Changes to a minibinder against the HKU1 helicase C-terminal domain

The target is the (+)RNA virus helicase C-terminal domain of replicase polyprotein 1ab from human coronavirus HKU1.

Target sequence: GNCYRCPKEIVETVSALVYDNKLKAKNDNSSLCFKVYFKGQTTHESSSAVNIQQIYLISKFLKANPVWNSAVFISPYNSQNYVAKRILGVQTQTVDSAQGSEYDYVIYSQTAETAHSINVNRFNVAITRAKKGIFCVMSNMQLFESLNFITLPLDKIQNQTLSRLHCTTN

Starting binder: NKKEAFKILEKILKKIKKMKKAKEDGDEEKVEELKEKILEDLKELKKIEKDEDIKLLVAETIKSFKKSGNPEDIEQSVKFLMDKL

This is the structural model for those sequences.
């Protein structure tokens, strides 16, 4: 089948992970689909987790890309979403609460590298929420590599030297 | 109190620079000493800070730094705190 609402980069990722590369994008337009590998330091508390370094990185990304201030922040962990909402002022959703909804822009913070956060089906639910663009901050290298997204230079995000990102035509 | 918080953060930044040098030099005793002093400064910051969002941020910074001891991560946290003040 074809996916009309997801960017082609998301469709291609889901196709490789779930459909043995048989799902193809309906159009060839490039979208704002970005990724970075940045583990930071996960801290666990009760049954949840926080990764404050991923939140700081996302703050710097938002400064460079203000259209993303309307993005929905998605983490598999309630505590990460709580801290992100208070510190960044973004709307937040867990993977479960985002199911069945869609948003123009999504910021995904993987937060930790656990069975919960590396589950392929849950990961696919999270990334397919985005209609126009998505930025994934990844803890797990295998899922990071599975994303058919543009890798952002970590050092430019951290140092506030990232140029404003634009959707390419073609 | 903003002035006092900034002074604490500046002291932490100086200690972070020393901690980076100590790690580069392989001086593990100095690295651990500086880590504990930075944690003490962060706890003092948490005590004097009245903004609940800043207190949350400082608390999460303490948890993260205790576990990692990574001077690059704590430096980013401190710079973020300075921007929030």
């Amino acid at each position: 089948g074809n996916c009309y609402r997801c960017p082609k980069e998301i469709v291609e990722t889901v196709s490789a992970l779930v459909y043995d590369n048989k799902l193809k994008a309906k159009n060839d337009n490039s979208s704002l689909c970005f990724k970075v590998y940045f583990k930071g330091q996960t801290t666990h508390e009760s049954s949840s987790a926080v990764n404050i370094q991923q939140i700081y990185l996302i703050s710097k990304f938002l400064k460079a890309n203000p259209v993303w201030n309307s993005a929905v922040f998605i983490s598999p962990y309630n505590s990460q979403n709580y801290v992100a909402k208070r510190i960044l002022g973004v709307q937040t959703q867990t993977v479960d609460s985002a199911q069945g909804s869609e948003y123009d822009y999504v910021i995904y913070s993987q937060t930790a590298e656990t069975a919960h956060s590396i589950n392929v089906n849950r990961f696919n639910v999270a990334i397919t929420r985005a209609k126009k663009g998505i930025f994934c901050v990844m803890s797990n290298m295998q899922l990071f590599e599975s994303l058919n997204f543009i890798t952002l230079p970590l050092d430019k995000i951290q140092n506030q030297t990232l140029s404003r990102l634009h959707c390419t035509t073609n | 109190n903003k002035k006092e918080a900034f002074k604490i953060l500046e002291k932490i930044l100086k200690k972070i620079k020393k901690m980076k040098k100590a790690k580069e030099d392989g001086d593990e005793e100095k690295v651990e000493e500086l880590k504990e002093k930075i944690l003490e400064d962060l706890k003092e910051l948490k005590k004097i800070e009245k903004d609940e969002d800043i207190k949350l941020l400082v608390a999460e910074t303490i948890k993260s730094f205790k576990k990692s001891g990574n001077p690059e991560d704590i430096e980013q946290s401190v710079k973020f705190l300075m921007d929030k003040l």

All structures and outcomes here are model predictions, untested by experiment.

It would seem that D73F with K84L, both in binder helix 4, leaves predicted affinity higher. D73 meets target Q53, whereas the larger F73 ring also covers F38, G40 and Q41. L84 gives up the lysine's hydrogen bond to the target I87 backbone. Added burial at 73 may explain the gain, though neither change is tried alone. This variant becomes the incumbent.

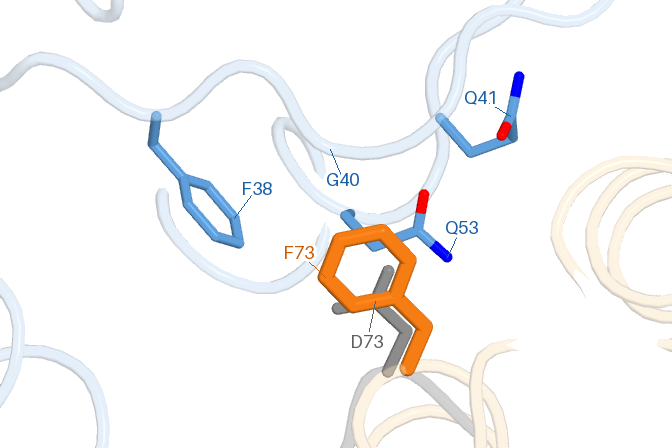
D73F beside target F38, G40, Q41 and Q53, with the old side chain gray, the new one orange and target residues blue. Each close-up shows one of several predicted models, with close polar atoms joined by dashes; the description keeps to bonds found in a majority of the models.

The modelled grip of the L56Q variant loosens sharply. In helix 3, L56 lies against target Y82, V83 and R86; with glutamine, the binder has no reliable placement. A polar amide presumably suits this largely hydrophobic patch poorly.

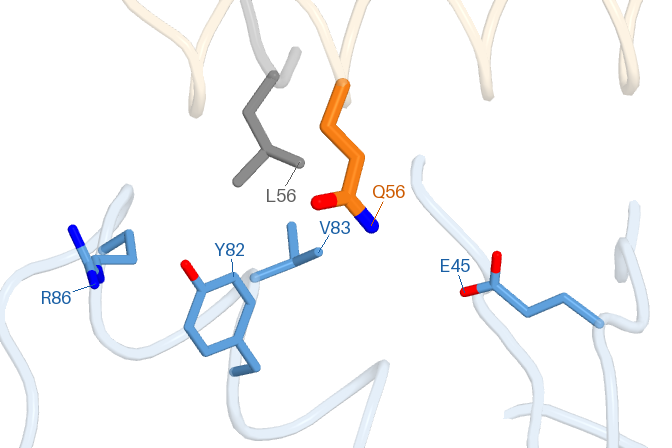
L56Q with target E45, Y82, V83 and R86.

With D53H and K63Q, the binder is predicted to bind much less tightly. In helix 3, D53 forms a salt bridge with target R86, and K63 with target E45. Both changes remove a complementary charge, which may be why no dependable binding arrangement emerges.

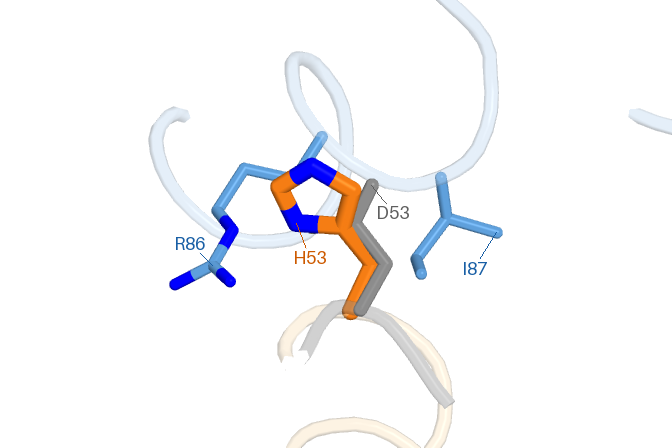
D53H near target R86 and I87, with the variant overlaid on the earlier pose.

For Q76D, the computed binding verdict is favorable. In helix 4, Q76 only grazes target F38, Q53 and Q158, while aspartate forms a salt bridge with target K60. That charge pairing is the likely source of the gain, and D76 joins the incumbent.

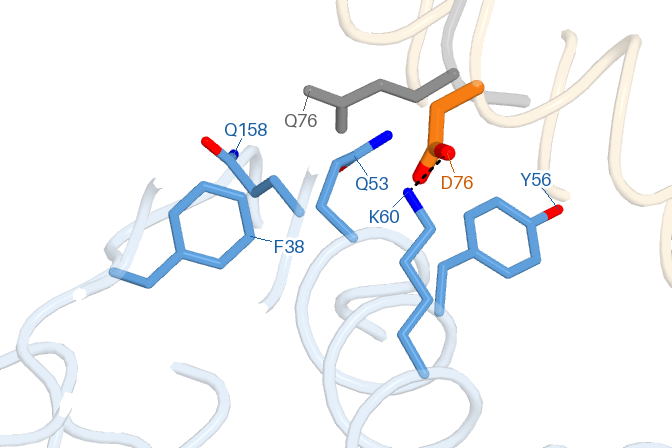
Q76D with target F38, Q53, Y56, K60 and Q158.

K47S with S64T is expected to impair binding greatly. Position 47, in helix 2, stays clear of the target. In helix 3, T64 keeps serine's contact with target I52 and adds Q41, but loses the hydrogen bond to Q53. Binder F73 also loses target G40 and Q41, so the extra methyl group may disturb the local fit.

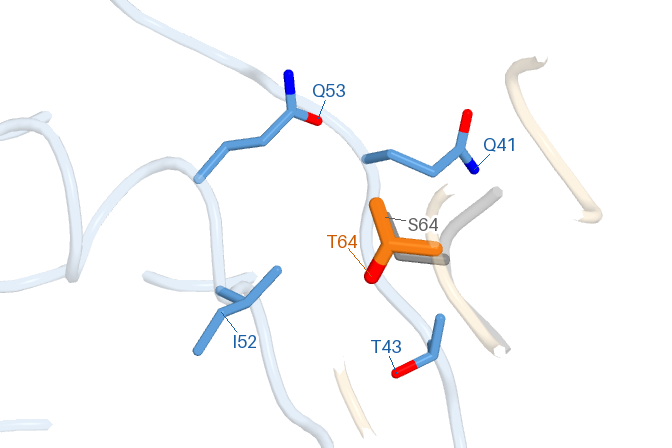
S64T with target Q41, T43, I52 and Q53.

Predicted binding, given M19A, K43R and D83E, drops steeply. Positions 19 and 43, in helices 1 and 2, lie off the interface. In helix 4, E83 reaches target K60 and K63 to form salt bridges that D83 lacks here, but binder L57 loses target Y56 and I87. The lost packing may outweigh the new charge pairs, or the smaller A19 may weaken the binder's fold.

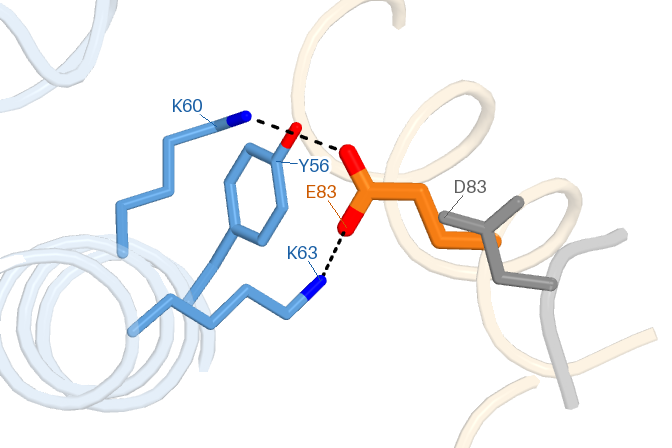
D83E with target Y56, K60 and K63.

It would seem that L57I, T61I and S64Q, all in helix 3, leave computed affinity lower. I57 keeps target I87 but loses Y56, while I61 firms up a faint contact with I52. Q64 trades target I52 and Q53 for T42, T43 and hydrogen bonds involving Q41 and V50. These new contacts apparently fail to replace the old fit.

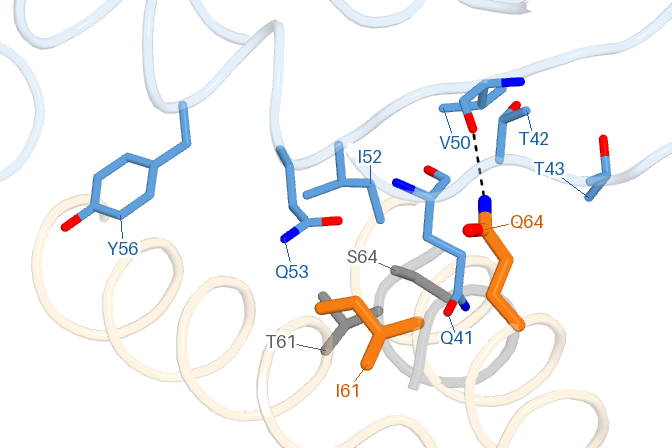
S64Q and T61I with target Q41, T42, T43, V50, I52, Q53 and Y56.

The predicted grip of the variant with D76Y and L84K loosens. Y76 rests against target Y56 and Q158, giving up the salt bridge with K60. K84 restores the hydrogen bond to the target I87 backbone. Given the earlier gain from Q76D, losing the aspartate is the likelier cost.

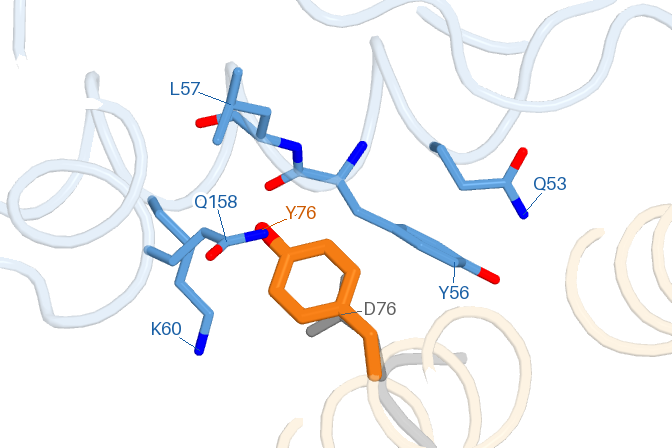
D76Y with target Q53, Y56, L57, K60 and Q158.

With E52D, T61F and F80L, the modelled binder appears to bind far less tightly. It also docks differently. In helix 3, D52 loses the backbone hydrogen bond to target R86, and bulky F61 reaches T43 and I52. In helix 4, L80 keeps phenylalanine's contacts with target Y56 and I87 but exchanges S59 for I52 and V83. The shifted pose obscures each change's contribution.

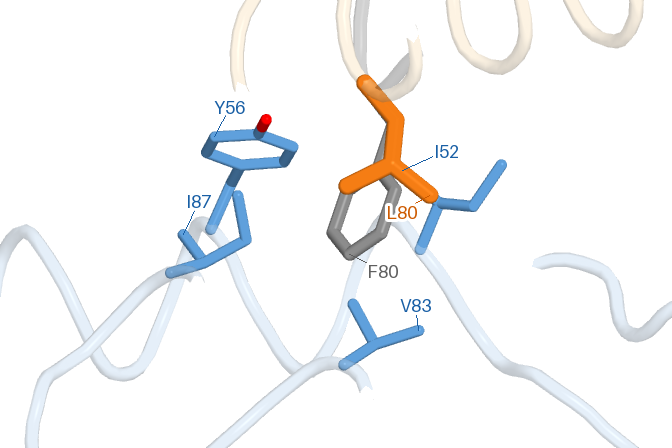
F80L with target I52, Y56, V83 and I87, with the old binder overlaid on the new pose.

For N1S, V58I and S64T, the predicted verdict is strongly unfavorable. Neither terminal position 1 nor position 58 in helix 3 engages the target. T64 again gains target Q41 and loses the hydrogen bond to Q53, while binder L57 loses target I87 and F73 loses F38 and G40. Its recurrence with different companions implicates threonine, whose branched side chain may fit poorly here.

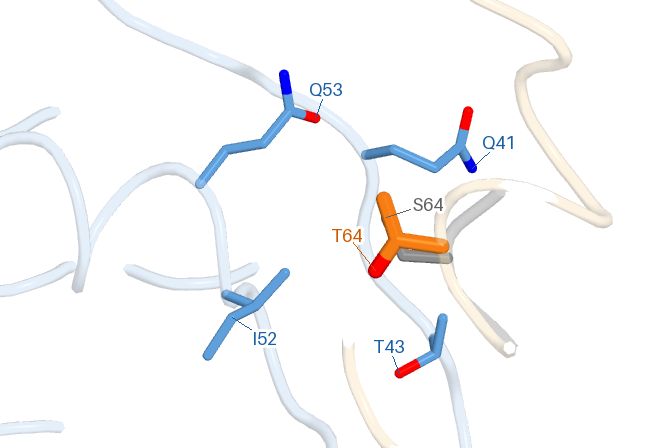
S64T with target Q41, T43, I52 and Q53.

E60Y with T61V and E72Q is expected to improve binding. In helix 3, E60 sits close to the like charge of target E45; tyrosine removes that repulsion and lays its ring against V50 and V83, plausibly explaining the gain. V61 only brushes target I52, and Q72, in helix 4, brushes Q53. Binder S64 now hydrogen-bonds to target Q41 and T43. All three changes enter the incumbent.

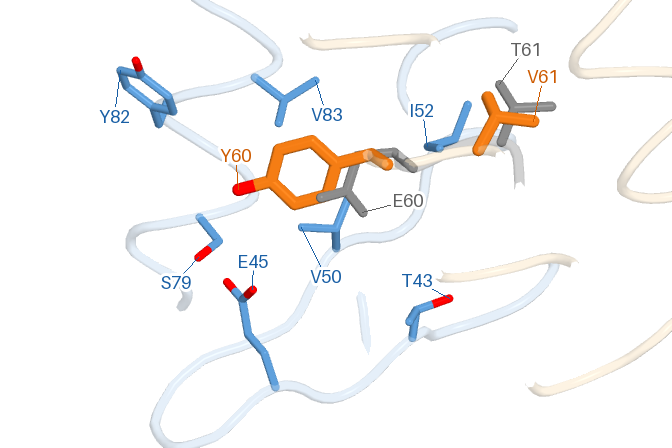
E60Y and T61V with target T43, E45, V50, I52, S79, Y82 and V83.

Computed binding, given K67H, N70L and S77V, drops. Near the end of helix 3, the shorter H67 loses lysine's hydrogen bond to the target H44 backbone. Loop position 70 still only skims target Q41, and V77, in helix 4, sits more firmly against I52. Binder D83 loses the salt bridge it has by now formed with target K63. The lost polar links may outweigh the added packing.

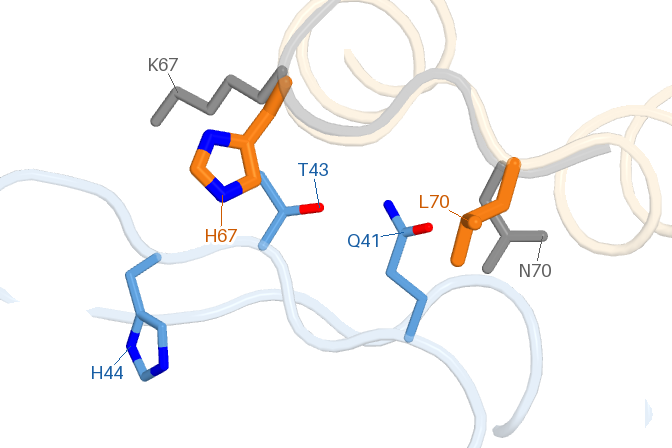
K67H and N70L with target Q41, T43 and H44.

It would seem that Y60W, Q72E and F73W leave predicted affinity about where it was. W60 adds target T43, E45 and S79, W73 gains F38 and G40 but leaves I52, and E72 makes no lasting contact. Meanwhile, binder D76 loses a hydrogen bond to target Q53, and D83 its salt bridge. Gains and losses may cancel, and the incumbent stands.

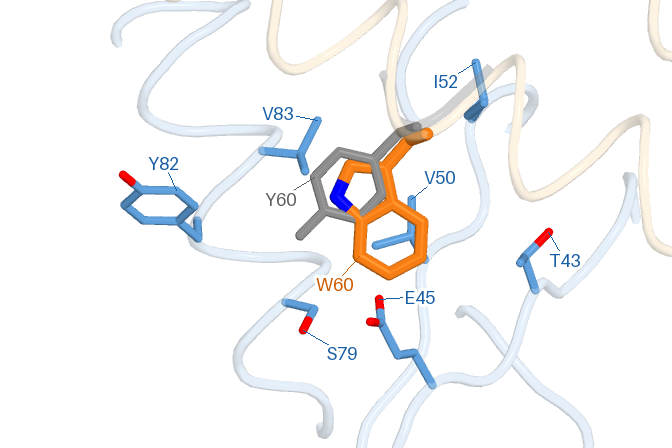
Y60W with target T43, E45, V50, I52, S79, Y82 and V83.

The modelled grip of the variant with D53N, S77P and K79W loosens. N53 hydrogen-bonds to target R86 but cannot form the salt bridge. In helix 4, P77 meets target I52 and Q53, and W79 rests on Y56 as lysine does. Either the lost charge or helix distortion by proline could be responsible.

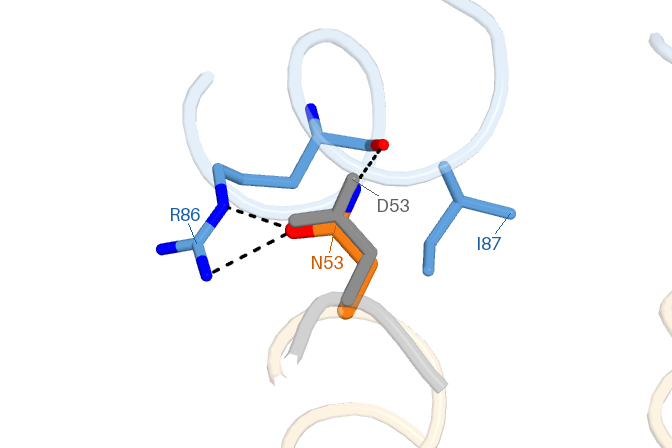
D53N with target R86 and I87.

With S68N, K79L and F80Y, the binder is predicted to bind much less tightly. At the end of helix 3, N68 touches target Q41 without serine's hydrogen bond, while L79 loses Y56. Y80 hydrogen-bonds to target S59 but loses I52 and I55, suggesting that its hydroxyl pulls the ring from a hydrophobic seat.

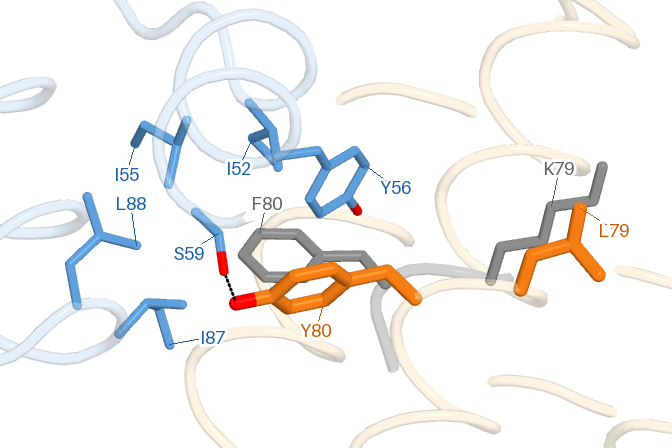
F80Y and K79L with target I52, I55, Y56, S59, I87 and L88.

The best design carries E60Y, T61V, E72Q, D73F, Q76D and K84L. It is predicted to bind far better than the start, with a confidently modelled interface.

Final binder: NKKEAFKILEKILKKIKKMKKAKEDGDEEKVEELKEKILEDLKELKKIEKDEDIKLLVAYVIKSFKKSGNPQFIEDSVKFLMDLL

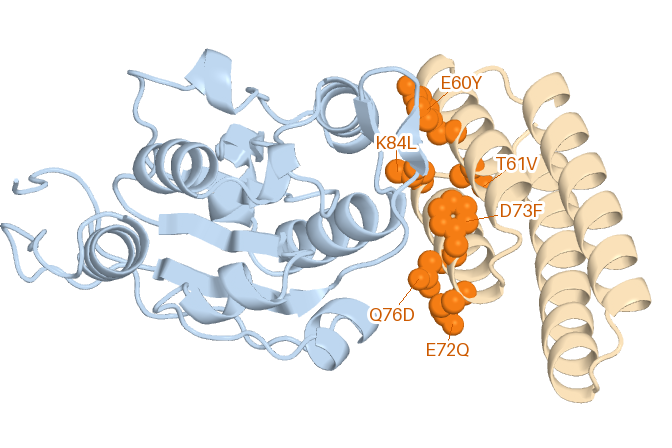
The final complex, with the target pale blue, the binder pale orange and side chains that differ from the start as orange spheres.

The predictions favor hydrophobic side chains from binder helices 3 and 4 against the target's helices: L56 at Y82 and R86, L57 at I52 and I87, and F80 among I52, I55, Y56, S59 and I87. They favor aromatic rings at binder 60, over target V50 and V83, and at 73, by Q41 and Q53, with no evident benefit from tryptophan.

Around this core, they favor complementary charges, with binder D53 facing target R86, K63 facing E45, and D83 facing K63. Aspartate suits binder 76, first pairing with target K60 and finally hydrogen-bonding to Q53. Binder S64, K67 and S68 supply hydrogen bonds to target Q41, T43 and H44.

The clearest change to avoid is glutamine at binder 56. Evidence from combined changes also argues against enlarging S64, neutralizing D53, replacing F80 with leucine or tyrosine, and placing an acid at 60 beside target E45.